The target is a bacterial Xaa-Pro dipeptidyl-peptidase-like domain-containing protein.

Target sequence: MKRSRLRIKTAIGNVETVVNDPGSQRRGLAFIAHPHPLHGGTLDNKVVQTLAQTCHDQGYVAVRPNFRGVGGSDGVYDGGIGETEDMLAVIEFVRGHYDLALPVLLAGFSFGAYVQHRVAQRIAVRKLILIGPAVNLYEFSCVPPATTIIHGETDELVPLAAAQAWAQACGTHIEIICGTGHFFHGKLAELKSAALAACHS

Starting minibinder sequence: MRILRYLKGESLEFKFFFLQMFDYFYDENGSYDNISEEELRRFYRKMREFYREYRNNRVSSNIREDFRRLYEER

Structure prediction before any mutation:
Amino acid sequence: MKRSRLRIKTAIGNVETVVNDPGSQRRGLAFIAHPHPLHGGTLDNKVVQTLAQTCHDQGYVAVRPNFRGVGGSDGVYDGGIGETEDMLAVIEFVRGHYDLALPVLLAGFSFGAYVQHRVAQRIAVRKLILIGPAVNLYEFSCVPPATTIIHGETDELVPLAAAQAWAQACGTHIEIICGTGHFFHGKLAELKSAALAACHS
Amino acid sequence: MRILRYLKGESLEFKFFFLQMFDYFYDENGSYDNISEEELRRFYRKMREFYREYRNNRVSSNIREDFRRLYEER
């Protein structure tokens, strides 16, 4: 496994990005989006790390950019609009360094789910994994059929009922992790299992 | 969680801000169950102070350390 920290040049300047590359027999490229920048979210968030580890273990090149204005990334927070464009630029850059036939998997936690669902409307993806999508804070559009939502049963920020209503309206699979809230405290192993299953479905 | 009592009546934006910062600050399963009511109240007060200044659209590449400095001043 090779871990790299990149500074990807985009329209806003540099986007600090961590890449975990399995090295051989790559199954795809996974782009994992962290939670809200103005709430302390970074690519080192534990949920985001769990997703990245899961995807890497499944043969994906796991790619975690810091959103604009976070860490070593240039620019300023733009409510998910500019962040969507930055993610697209990161995807284009990374794809140019790998086999273009490798499928793209998108994953995002909370605010990152909002961004990745927007990205999924712009490019073809093998899978979209949305963790605790903030459906009560942002307006989510329809998502591709290959989408899985993973949600904590007792989520104190995004009520389960709101996520279920949205999932039902879109005809989208939702996986509920019992006994945990928005940050999956005490249940990161269960989150990993759900993400693993989502990678194969 | 006991911290949720402090968030009743708060805006959704503040709840997201608060709980994500709280998760960073007390990032251990079970360890936050040992936080005294006095420390929870202090964390809430400091976080409201920090959020009030921060909502003036200040973006920091090190928002977690900015809050830590405020928290440790007293």

All structures and effects on binding described here are computed, not measured.

The first mutant carries Gln20→Ile in the binder's second helix and is predicted to diminish binding. Glutamine lies against the target's Pro35, His39 and Phe183 and hydrogen-bonds to the backbone of His36 and His39. Isoleucine still meets His39 and Phe183 and adds Gly40, but its branched hydrocarbon cannot form those bonds, which probably explains the loss. The starting design remains the template, the sequence on which the next mutant is built.

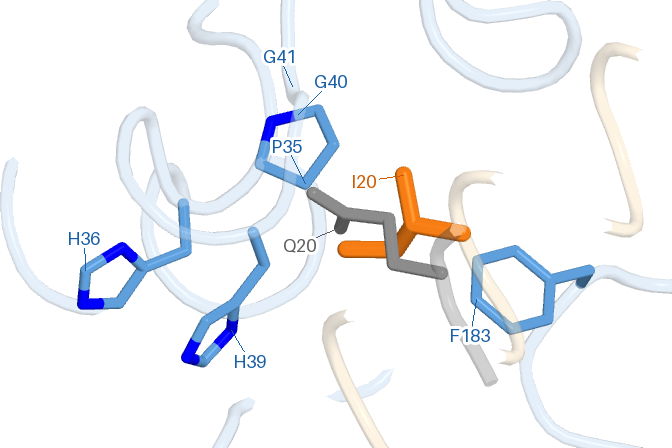
Gln20→Ile, with the old side chain in gray, the new one in orange, and target residues including His36, His39 and Phe183 in blue. In every panel, a dashed line is a polar contact in that particular model; the discussion ignores those that don't recur across predictions.

Ser61→Asn, in a binder loop, brings a predicted gain. Serine touches only the target's Gly71. Asparagine extends along Gly69, Val70 and Gly71, its amide hydrogen-bonds to the backbone of Gly71 and Ser73, and its main chain also bonds to that of Gly71. Binder Arg64 meanwhile reaches target Thr42. An amide seems well matched to this exposed backbone, and Asn61 enters the template.

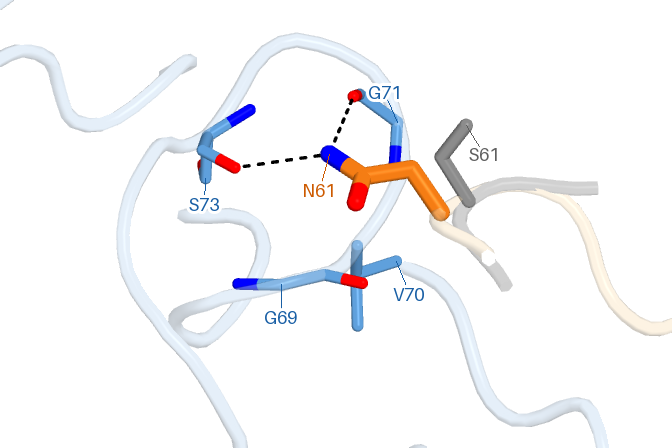
Ser61→Asn beside target Gly69, Val70, Gly71 and Ser73.

With Asn61→Trp at the same position, the modelled interface deteriorates. Tryptophan only grazes target Gly71, the hydrogen bonds disappear, and binder Arg64 leaves target Thr42. Bulk is apparently no substitute for a well-placed polar group on this loop, so Asn61 stays.

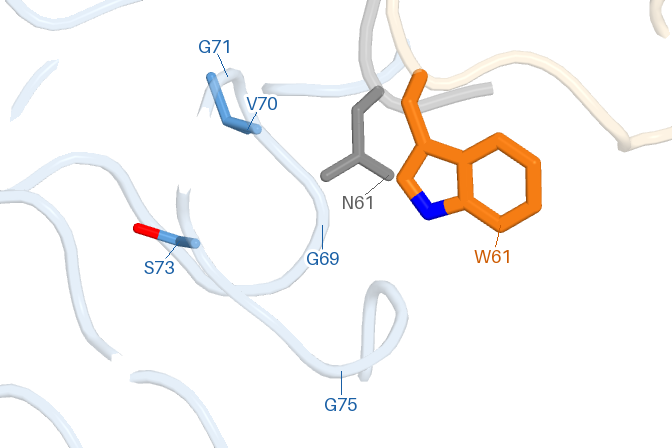
Asn61→Trp with target Gly69, Val70, Gly71, Ser73 and Gly75.

Phe16→Tyr, in the second helix, is strongly disfavored by the calculation. Phenylalanine sits in a nonpolar patch formed by the target's Ala134, Leu137, Leu157 and Val158. Of these, tyrosine keeps only Leu157, turning to target His36 and His39 and hydrogen-bonding to Ser110 and the His36 backbone. Binder Tyr54 and Asn61 also lose packing. In this template, the hydroxyl seems to draw the ring off its hydrophobic seat, and the mutation is not adopted.

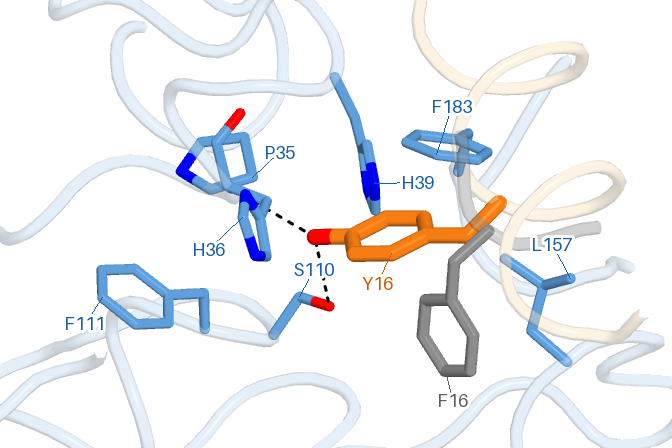
Phe16→Tyr among target His36, His39, Ser110 and Leu157.

Combining Phe16→Leu, Met21→Asn, Tyr54→Leu and Asn61→Thr gives a predicted loss. On the second helix, Leu16 misses target Ala134, Leu137 and Val158, while Asn21 trades packing against target His39 for a bond to its backbone. Leu54, on the third helix, gives up target Leu38, and Thr61 lacks the asparagine's hydrogen bonds. Any of these could contribute, and new contacts from binder Met1 and Asp23 do not compensate. The template is unchanged.

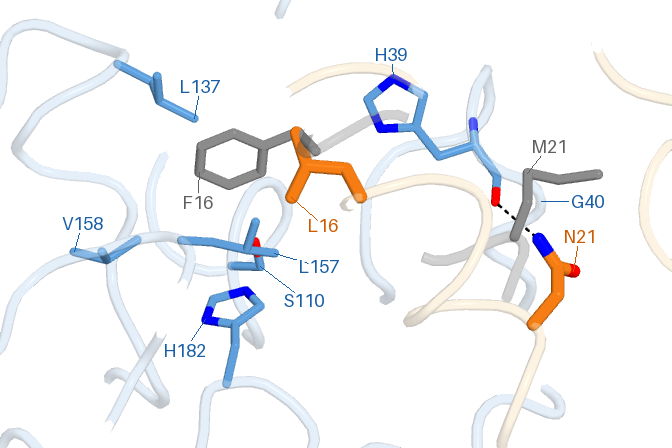
Phe16→Leu and Met21→Asn near target His39, Gly40, Leu137 and Leu157.

Gln20→Gly is predicted to boost binding. In the current template, glutamine touches target Pro35, His39 and Phe183 but no longer shows its earlier hydrogen bonds. Glycine merely brushes His39 and Phe183, and binder Asp27 loses contact with target Lys46, so the contacts alone do not explain the gain. Perhaps space is tight here, and a side chain without hydrogen bonds costs more than it returns. Gly20 is carried forward.

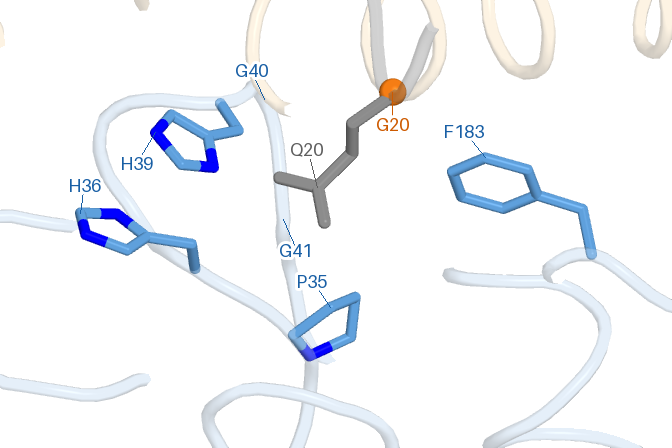
Gln20→Gly facing target Pro35, His39 and Phe183.

The mutant with Glu13→Leu, Phe16→Leu, Leu19→Asp and Gly20→Pro, all in the second helix, suffers a large predicted loss. In the template, Glu13 hydrogen-bonds to target His39, Phe16 covers the nonpolar patch, and Leu19 rests on target Glu156 and Leu157. The mutant cannot be placed reliably on the target, so its contacts are unknown. Proline tends to break helices, and aspartate could repel Glu156, but neither effect is isolated. None of these mutations is kept.

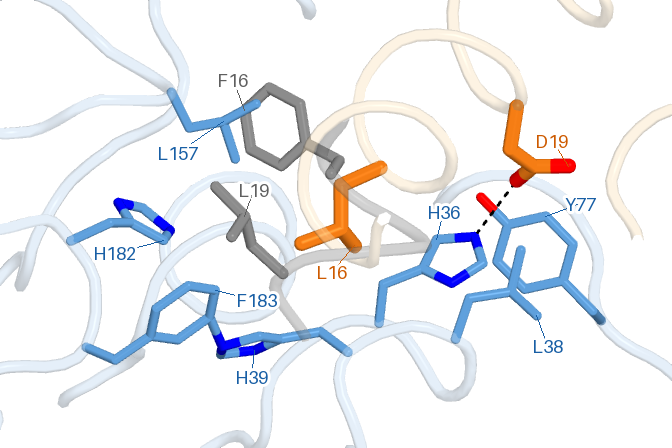
Phe16→Leu and Leu19→Asp with target His39, Leu157, His182 and Phe183.

Further along that helix, Asp23→Tyr is disfavored by the calculation. Tyrosine retains the aspartate's contact with target Phe183 and adds His185. Elsewhere, however, binder Phe17 leaves target His39, and Asn61 loses both its contact with target Val70 and its bond to Ser73. Accommodating the ring may disturb distant parts of the interface. The template retains Asp23.

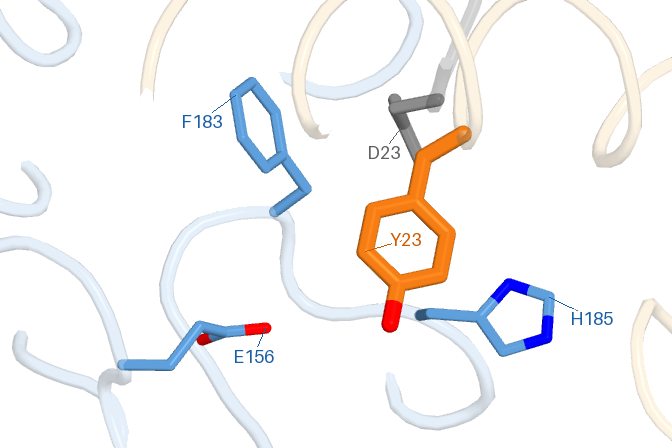
Asp23→Tyr next to target Glu156, Phe183 and His185.

Leu12→Val, early in the second helix, is expected to diminish binding. Leucine presses against target Leu137, whereas the shorter valine hardly reaches Asn136 or Leu137. Binder Asp27 and Tyr32 gain contacts, but Asn61 loses its bonds to target Gly71. Leucine's reach probably matters at this edge of the nonpolar patch, and it stays.

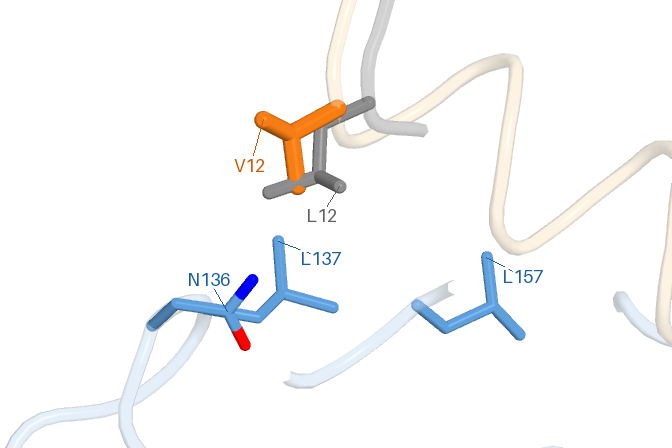
Leu12→Val opposite target Asn136, Leu137 and Leu157.

When Phe16→Tyr, Phe17→Ala, Phe25→Leu and Ile63→Val are made together, the modelled interface improves. This time Tyr16 preserves the phenylalanine's contacts with target His39, Ala134, Leu137, Leu157 and Val158, and adds a hydrogen bond to Asn136. Ala17 keeps target Leu38 but releases His39. Val63, on the fourth helix, touches target Pro37 as well as Leu38, while position 25 has no lasting contact before or after. Binder Asp27 regains a salt bridge to target Lys46.

Tyr16 alone was strongly disfavored earlier, so its surroundings appear to matter. The smaller Ala17 and the previously adopted Gly20 may let the ring sit differently, although no single mutation can be credited. All four join the template.

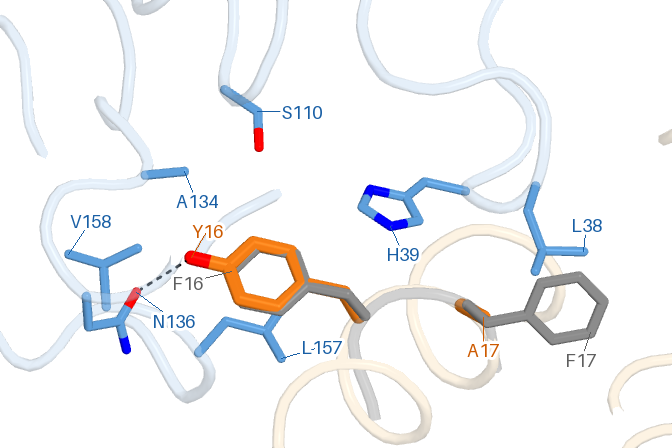
Phe16→Tyr and Phe17→Ala amid target Leu38, His39, Asn136 and Leu157.

Leu12→Phe, Ala17→Ile, Glu28→Lys and Tyr54→Trp together are predicted to diminish binding sharply. The binder shifts on the target: Phe12 exchanges target Asn136 for Leu157, Ile17 moves from target Leu38 to His39, and Trp54 keeps Leu38 but loses the tyrosine's hydrogen bond to target His36. Loop position 28 stays out of steady contact. Binder Tyr16 leaves target Ala134 and bonds to Ser110 instead of Asn136, recalling its earlier, disfavored arrangement. Added bulk plausibly drives the shift, and the set is discarded.

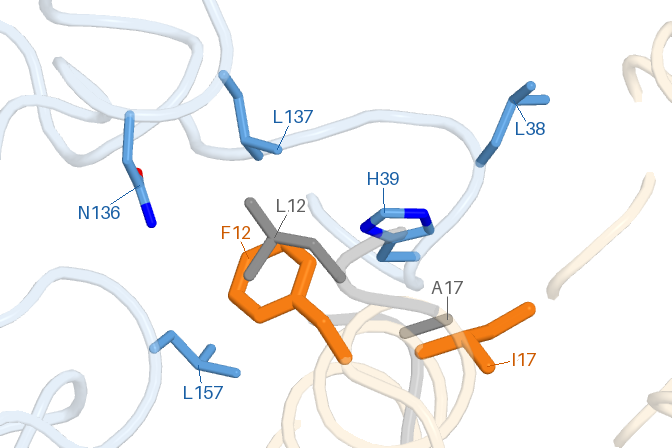
Leu12→Phe and Ala17→Ile with target Leu38, His39, Asn136, Leu137 and Leu157.

Met21→Leu produces a large predicted loss. Methionine touches target Gly40, while leucine meets His39 instead, and the distant binder Asn61 loses packing on target Val70 and Gly71 along with a hydrogen bond to Gly71. A flexible, unbranched chain may fit here more easily, though the local change hardly accounts for the size of the effect. Met21 remains.

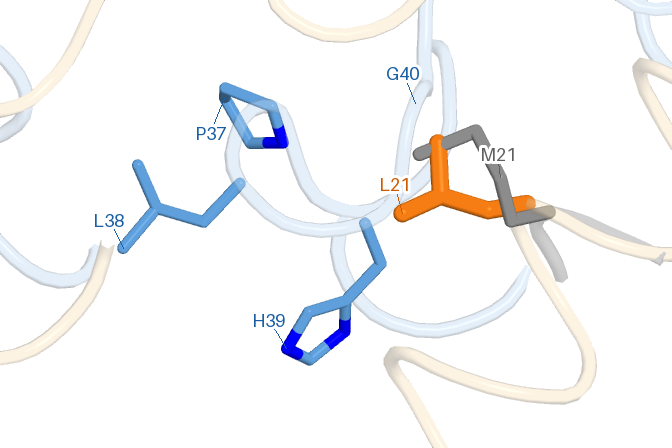
Met21→Leu alongside target Pro37, Leu38, His39 and Gly40.

Tyr26→Phe, at the end of the second helix, is favored by the calculation. Tyrosine has no persistent target contact, and phenylalanine only skims target His185. Binder Arg64 gains a hydrogen bond to the backbone of target Gly40, so the benefit of removing the hydroxyl may be indirect. Phe26 becomes part of the template.

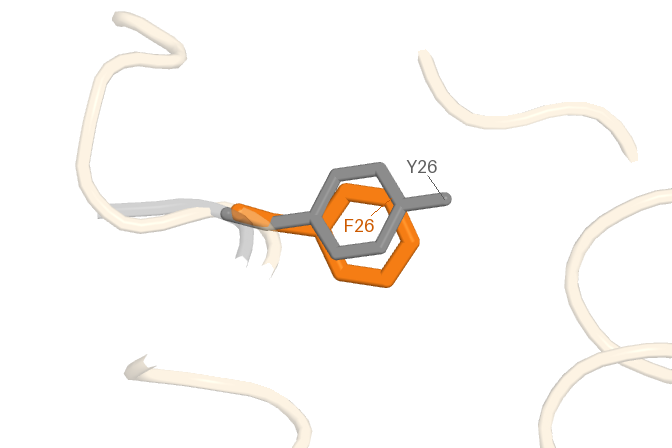
Tyr26→Phe, with no target residue near enough to be drawn.

With Gly20→Tyr, the modelled interface deteriorates. Where glycine scarcely touches the target, tyrosine reaches its Pro35, His39, Phe109, Leu157, His182 and Phe183, and hydrogen-bonds to Ser110 and His182. Yet binder Ala17, Met21 and Phe50 all lose target Leu38, even as Val59 gains it. Filling this space seems to unsettle the packing around Leu38, so more local contacts need not mean a better design. Gly20 is retained.

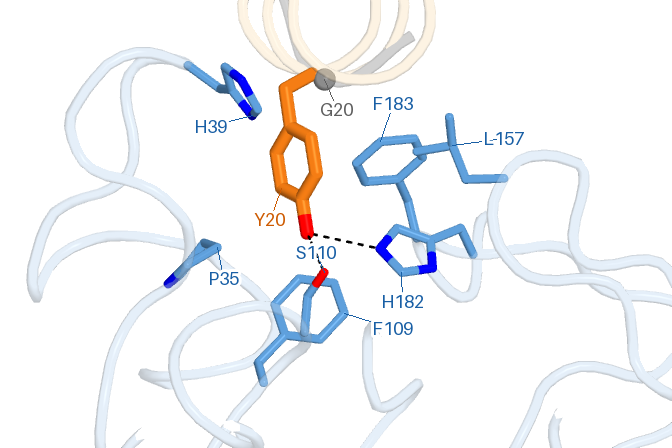
Gly20→Tyr among target His39, Phe109, Ser110, His182 and Phe183.

Lys15→Ile, in the second helix, is strongly disfavored by the calculation. Lysine makes only glancing contact with target Leu157, yet the mutant has no reliable modelled placement. The contacts do not explain this. A β-branched, nonpolar residue might destabilize the helix or compete for the target's hydrophobic surface. The template keeps Lys15.

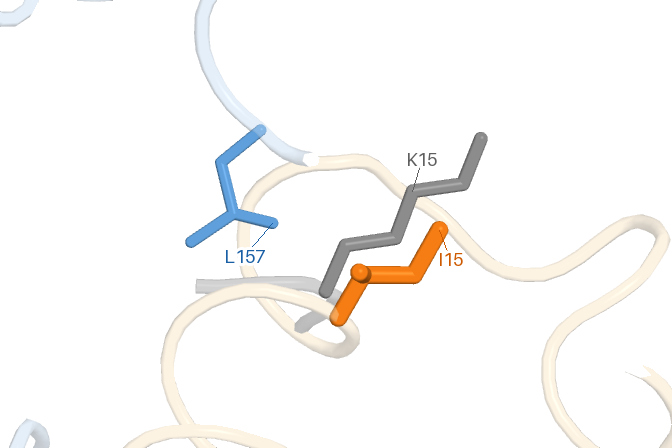
Lys15→Ile near target Leu157.

The best design overall is the template reached with Tyr26→Phe, which also carries Phe16→Tyr, Phe17→Ala, Gln20→Gly, Phe25→Leu, Ser61→Asn and Ile63→Val. It shows a large predicted gain over the starting design, and its interface is modelled with confidence.

Final sequence: MRILRYLKGESLEFKYAFLGMFDYLFDENGSYDNISEEELRRFYRKMREFYREYRNNRVSNNVREDFRRLYEER

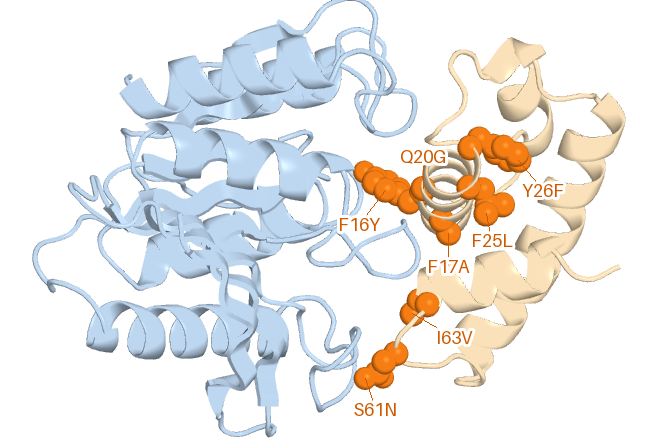
The whole final complex, with the target in pale blue, the binder in pale orange, and side chains that differ from the start as orange spheres.

Against this target, the predictions favor a helix that lays Leu12, an aromatic residue 16 and Leu19 across the target's nonpolar patch around Leu137 and Leu157. Tyrosine suits position 16 when it stays on that patch and bonds to target Asn136. They also favor surrounding target Leu38 with nonpolar and aromatic side chains, here binder Ala17, Met21, Phe50, Tyr51, Tyr54 and Val63. Polar contacts complete the interface: the Asn61 amide bonds to the target backbone at Gly71 and Ser73, Arg64 bonds to it at Gly40, and acidic Asp23 and Asp27 pair with target Lys46.

The calculations prefer glycine at binder position 20 to the larger residues tried. They disfavor shortening Leu12 to valine, replacing Asn61 with tryptophan or Asp23 with tyrosine, and exchanging the flexible Lys15 or Met21 for the branched residues tested. Hydrogen bonds to target Ser110 appear only in disfavored mutants, suggesting that a new contact is best avoided when it costs the packing on the nonpolar patch, the enclosure of Leu38 or the hold on the Gly71 loop.